# A minibinder for an (S)-ureidoglycine aminohydrolase cupin domain

The target is an (S)-ureidoglycine aminohydrolase cupin domain-containing protein from Microbacterium.

Target sequence: MTRLEPFQPLDVAAVDVAGISVPDDLRLEGEPSTGFIDVAVVGDTTVGIWEMTAGSMRDIEADEVFVVVSGEATVELIGEDGQVTRTIELRAGSLCRLETGMLTRWHVPVALRKVYILRDIEPEP

Starting binder sequence: QNSDSFYSDEKREVIEIMMEYFEEKMEEFYENGGTDEDLEEFIESLPYYKHLPVIMELYKKLQ

The complex structures and binding effects described here are all computed rather than measured.

## Helix 3 and the margins of the interface

In this model, Y7F with K50V appears to leave the binder no better or worse at binding the target. Binder position 7, in a loop, only grazes target E80 with either ring. In helix 3, binder K50 rests against target W50 and Y116 and forms a salt bridge with E64, but lies near the like charge of target K114. Valine trades all of this for packing against target L118, so the lost attraction and relieved repulsion may roughly cancel. The starting design remains the running best.

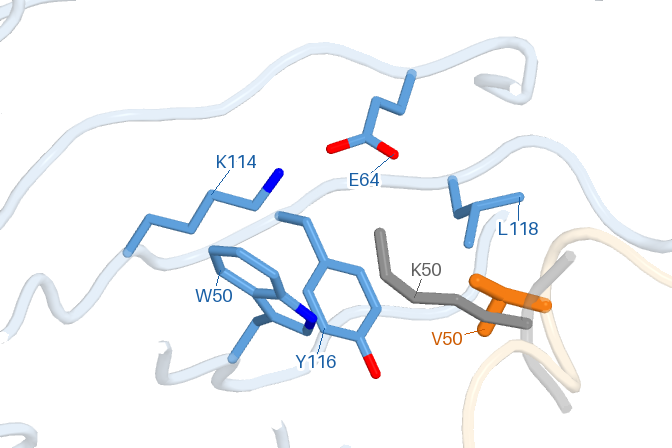
K50V, with the old side chain in gray, the new one in orange, and target W50, E64, K114, Y116 and L118 in blue. These views use one predicted model apiece and draw its polar contacts as dashes; some don't hold up in repeat predictions, and the text doesn't count them.

With E44K, predicted binding holds steady. This helix 2 position only brushes target F36 before and after, which may be why reversing its charge matters little. The mutation is not kept.

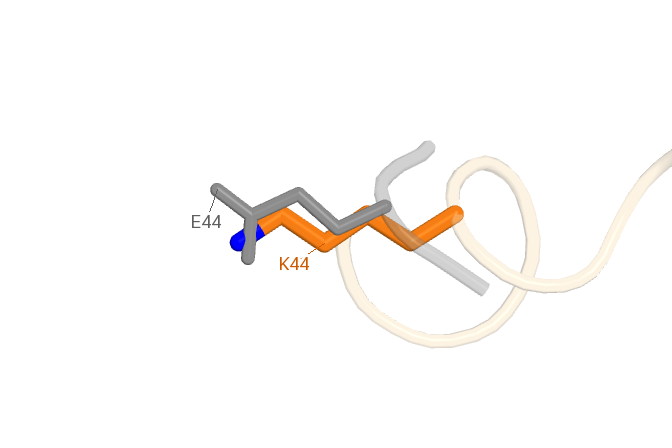
E44K, with no target residue close enough to draw.

Relative to the running best, F6N makes the modelled interaction neither stronger nor weaker. Both the large ring and the small amide at this loop position just skim target E80, so there seems to be little packing to lose. The binder retains F6.

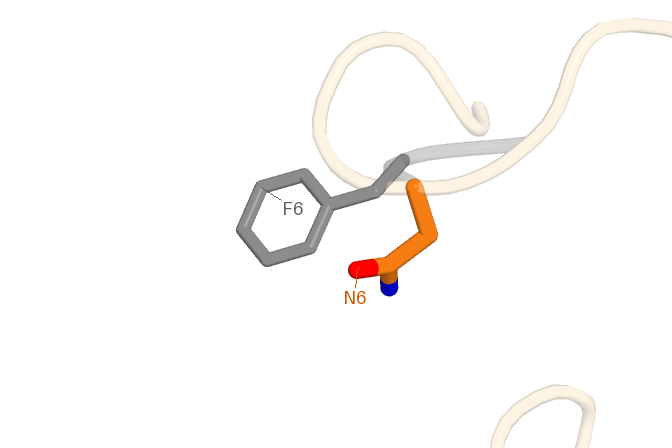
F6N, with no target residue within drawing range.

After Y49T, the binder is expected to match the running best in affinity. In helix 3, threonine settles against target F36, which tyrosine hardly reached, while binder S8 loses its backbone hydrogen bond to target E80. The two changes may offset each other, and the mutant is set aside.

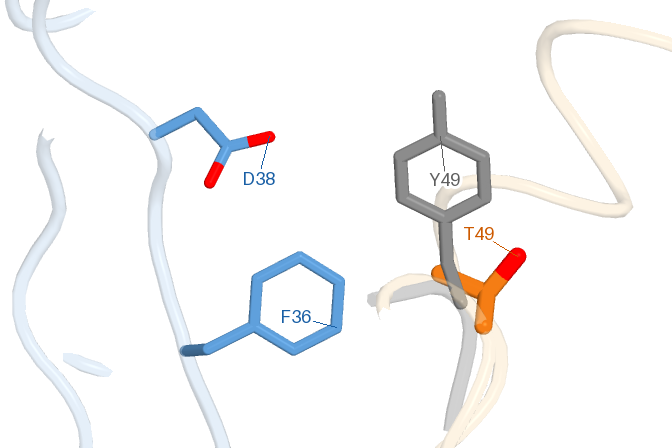
Y49T beside target F36 and D38.

Computed binding for K60E is likely equal to that of the running best. Neither side chain at this helix 3 position keeps a lasting contact with the target. Binder I15 loses its packing against target I60 at no evident cost, and the mutation is dropped.

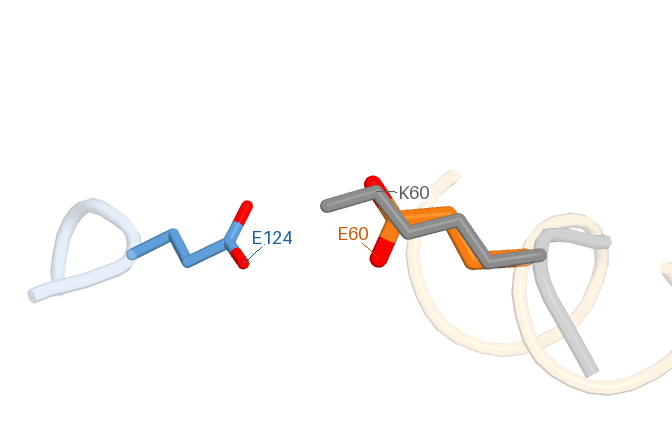
K60E shown with target E124.

In this model, L46D appears to leave binding about where it was. Leucine and aspartate alike only graze target F36 from the loop before helix 3, so the new charge probably escapes burial. The starting design is still the running best.

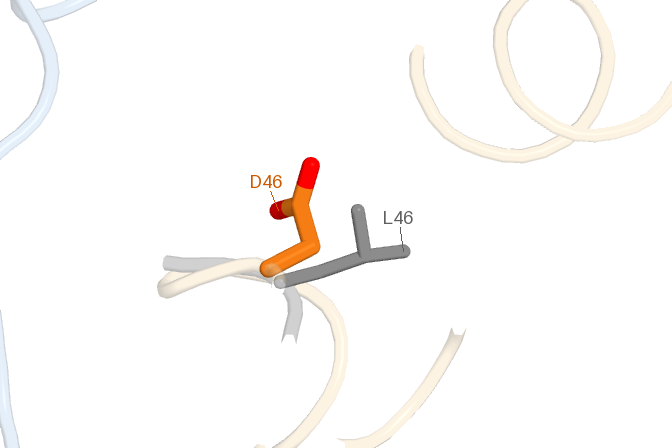
L46D, with no target residue near enough to show.

## Helix 3 and the target's strands

With H51Q, predicted binding improves. Like histidine, glutamine hydrogen-bonds to target D59 and the backbone of I60, and it also packs against target E61. Its neighbor, binder K50, moves its salt bridge from target E64 to D38 and no longer sits near target K114, while binder E10 gains packing against target R58.

A flexible amide may satisfy the same polar partners as the ring while letting the surrounding residues settle more favorably. This mutant becomes the running best.

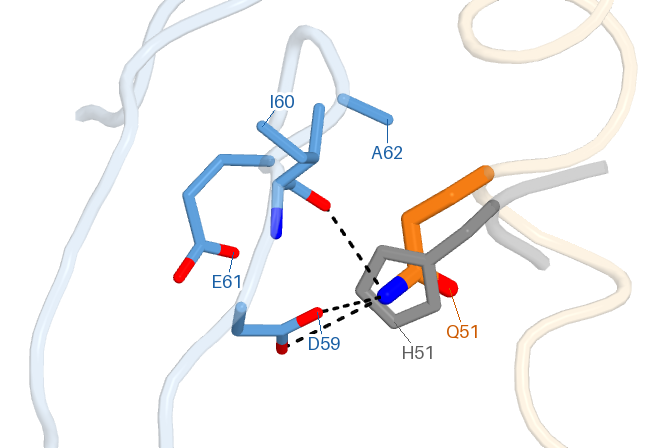
H51Q beside target D59, I60, E61 and A62.

Relative to the running best, E13W with K50F makes the predicted interaction weaker. In helix 1, tryptophan replaces a salt bridge to target R58 with packing against target D25 and R58. Phenylalanine keeps the lysine's contacts with target F36 and L118, but loses Y116 and lies against D38 with no way to pair with its charge. Covering charged groups without a polar partner may be costly, though the loss cannot be assigned to either mutation alone. Both are discarded.

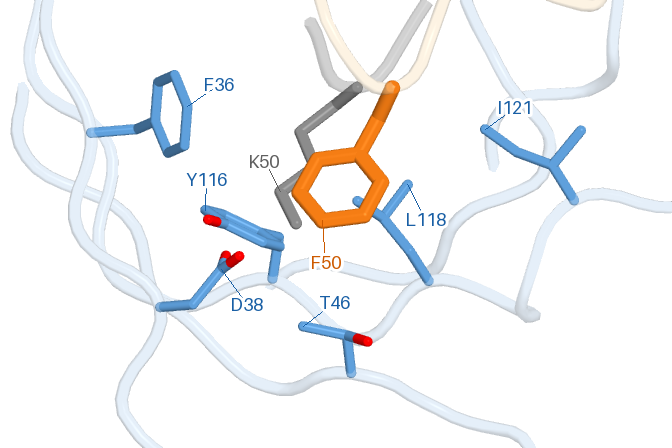
K50F among target residues including F36, D38, Y116 and L118.

After F6K and L46V, the binder's expected affinity is on a par with the running best. The two loop positions stay in glancing contact with target E80 and F36, respectively. The new lysine forms no salt bridge despite the nearby acid, and neither mutation is carried forward.

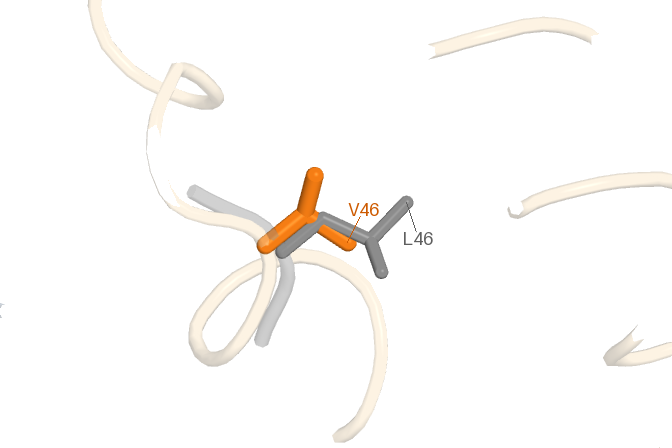
L46V, with no target residue close enough to draw.

Computed binding for K50H is likely better than that of the running best. Histidine preserves the packing against target F36, Y116 and L118, and in place of the salt bridge it both rests against and hydrogen-bonds to target D38. A compact polar ring seems well suited to a site where an acid lies among hydrophobic side chains. K50H joins H51Q in the running best.

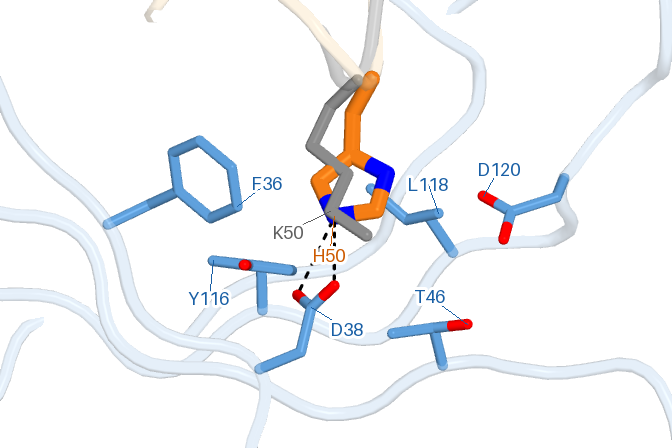
K50H with target F36, D38, Y116, L118 and their neighbors.

In this model, H50Y appears to leave the binder worse at binding the target. Tyrosine reaches target W50 and keeps F36 and L118, but gives up Y116 and all contact with D38. The longer side chain may be unable to place its hydroxyl where histidine makes its hydrogen bond, which suggests that a ring alone is not enough. The binder keeps H50.

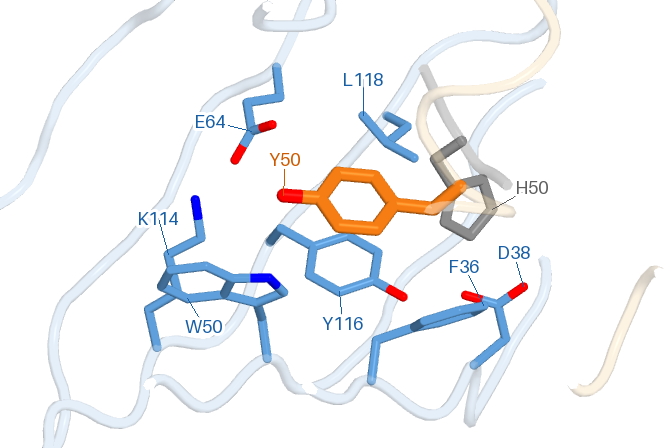
H50Y among target residues including F36, D38, W50, Y116 and L118.

## The rim and the outer surface

With Y21W and P47V, predicted binding improves. In helix 1, tryptophan lies against target P23 as tyrosine did. In the loop before helix 3, valine retains the proline's contact with target I20 and adds T34, while binder M18 loses its packing against target D59.

A broader ring over the target's proline, extra packing from valine or a less constrained loop could each contribute, but no mutant separates them. Both mutations enter the running best.

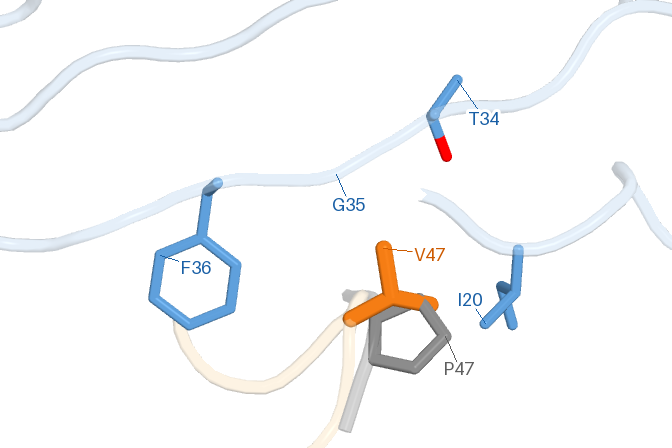
P47V beside target I20, T34, G35 and F36.

Relative to this running best, F6N makes the modelled interaction neither stronger nor weaker. As in the starting design, both side chains merely skim target E80, and the mutation is again left out.

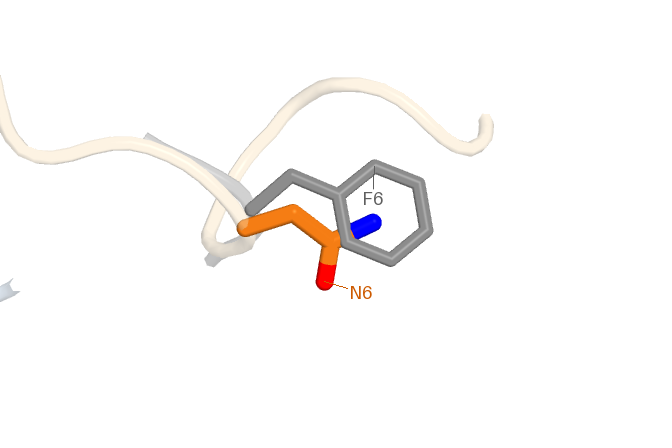
F6N, with no target residue near enough to show.

After D36E, the binder is expected to show about the same affinity as the running best. This helix 2 position has no persistent target contact, and lengthening the acid by one carbon creates none. The binder retains D36.

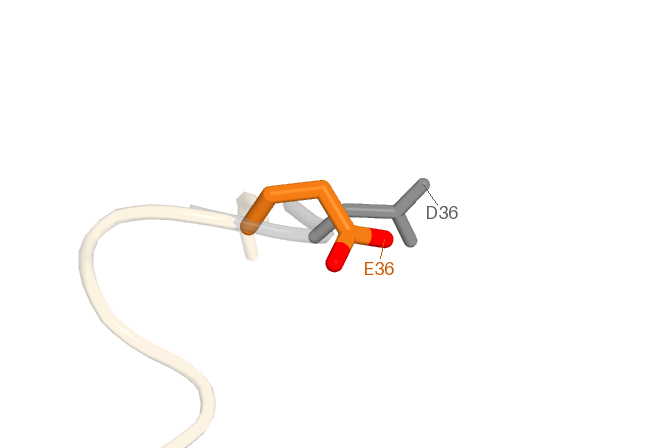
D36E, with no target residue within drawing range.

## Helix 1 and the target's arginines

Computed binding for E13Q is likely level with that of the running best. The glutamate's salt bridge to target R58 gives way to a faint contact from the neutral amide. That bridge seems to add little, perhaps because binder E10 also pairs with the same arginine. The mutant is not adopted.

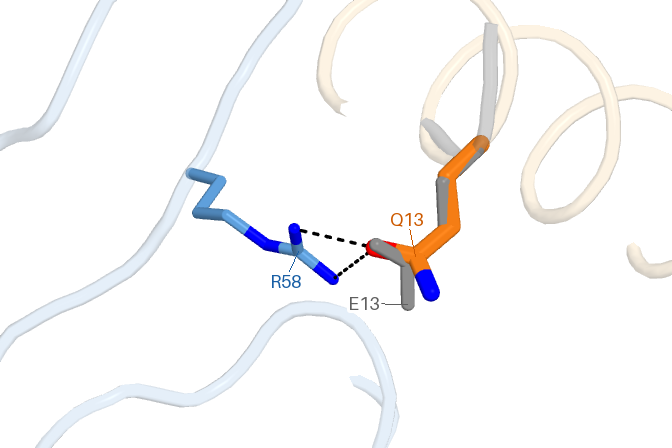
E13Q beside target R58.

In this model, E13D appears to leave the binder no better or worse at binding. Aspartate keeps the charge but, being shorter, loses the bridge to target R58 and makes no lasting contact. This supports the inference that the pairing is dispensable, and the running best is unchanged.

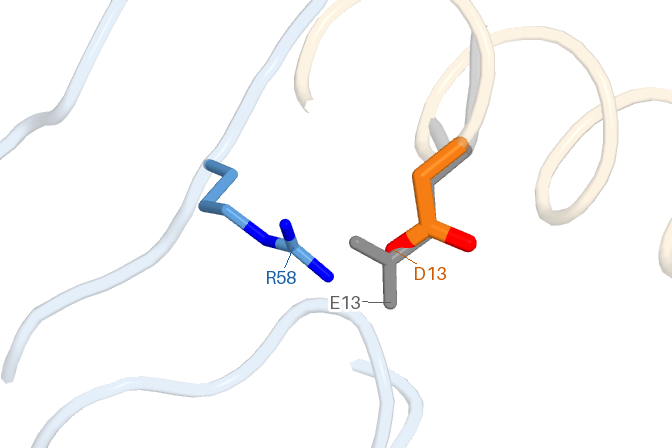
E13D shown with target R58.

With Y49I, predicted binding holds steady. In the running best, binder Y49 now lies against target F36, and isoleucine does the same. Together with the earlier threonine mutant, this suggests that the contact does not need a ring. Tyrosine stays.

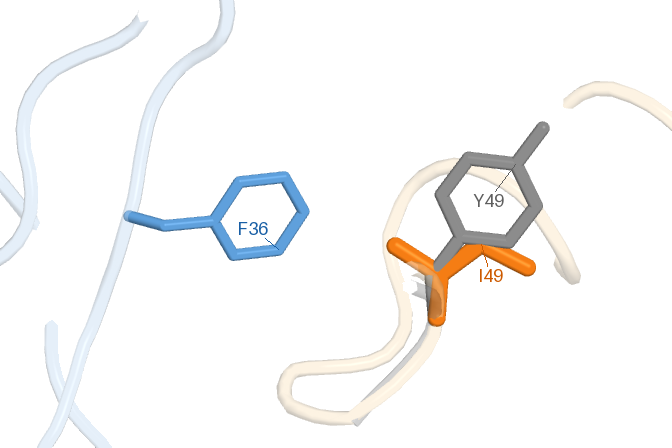
Y49I beside target F36.

Relative to the running best, E10F makes the predicted interaction far weaker. Binder E10 forms salt bridges with both target R58 and R105 and packs against R58 and L103. Phenylalanine loses all of these and lies instead against target loop residues D81 and G82. The large loss probably reflects the removal of an acid that serves two positive charges at once, a role no nonpolar ring can fill. The mutation is rejected.

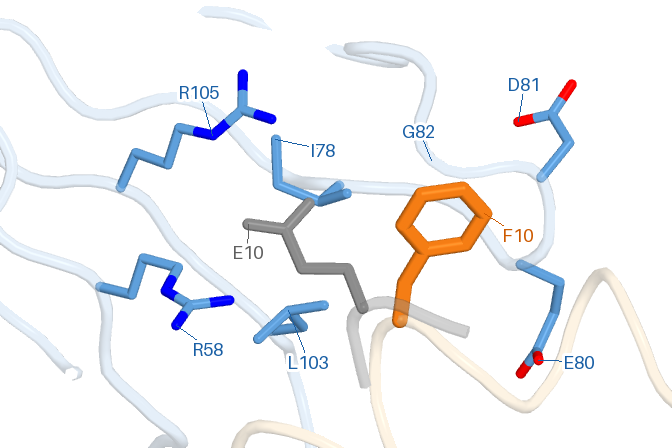
E10F among target residues including R58, D81, G82, L103 and R105.

## The interface as a whole

The overall best design carries Y21W, P47V, K50H and H51Q. It is predicted to bind far better than the starting design, and its interface is modelled with confidence.

Final binder sequence: QNSDSFYSDEKREVIEIMMEWFEEKMEEFYENGGTDEDLEEFIESLVYYHQLPVIMELYKKLQ

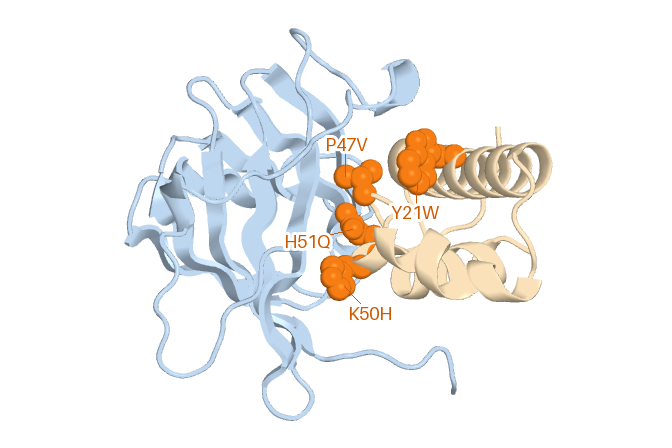
The final complex, with the target in pale blue, the binder in pale orange and the side chains that differ from the start as orange spheres.

The predictions favor three well-placed polar side chains on the binder: glutamate at 10 to pair with target R58 and R105, glutamine at 51 to hydrogen-bond to target D59, and histidine at 50 to hydrogen-bond to target D38 while fitting against F36, Y116 and L118. They also favor binder W21 and V47, tested only together, against target P23, I20 and T34.

Nonpolar packing completes the modelled interface, although these positions were never varied. Binder V14, I15, I55 and L58 gather around target I60, binder I17 and Y48 meet target L26, and binder V54 rests on target A62 and T100. Binder positions 6, 7, 13, 36, 44, 46, 49 and 60 tolerate at least some substitution without predicted gain.

Above all, the predictions argue against replacing the acid at binder position 10 with a nonpolar ring. They also disfavor tyrosine at 50, and phenylalanine there combined with tryptophan at 13. Against this target's charged residues, they favor a partner that can pair or hydrogen-bond over added aromatic bulk.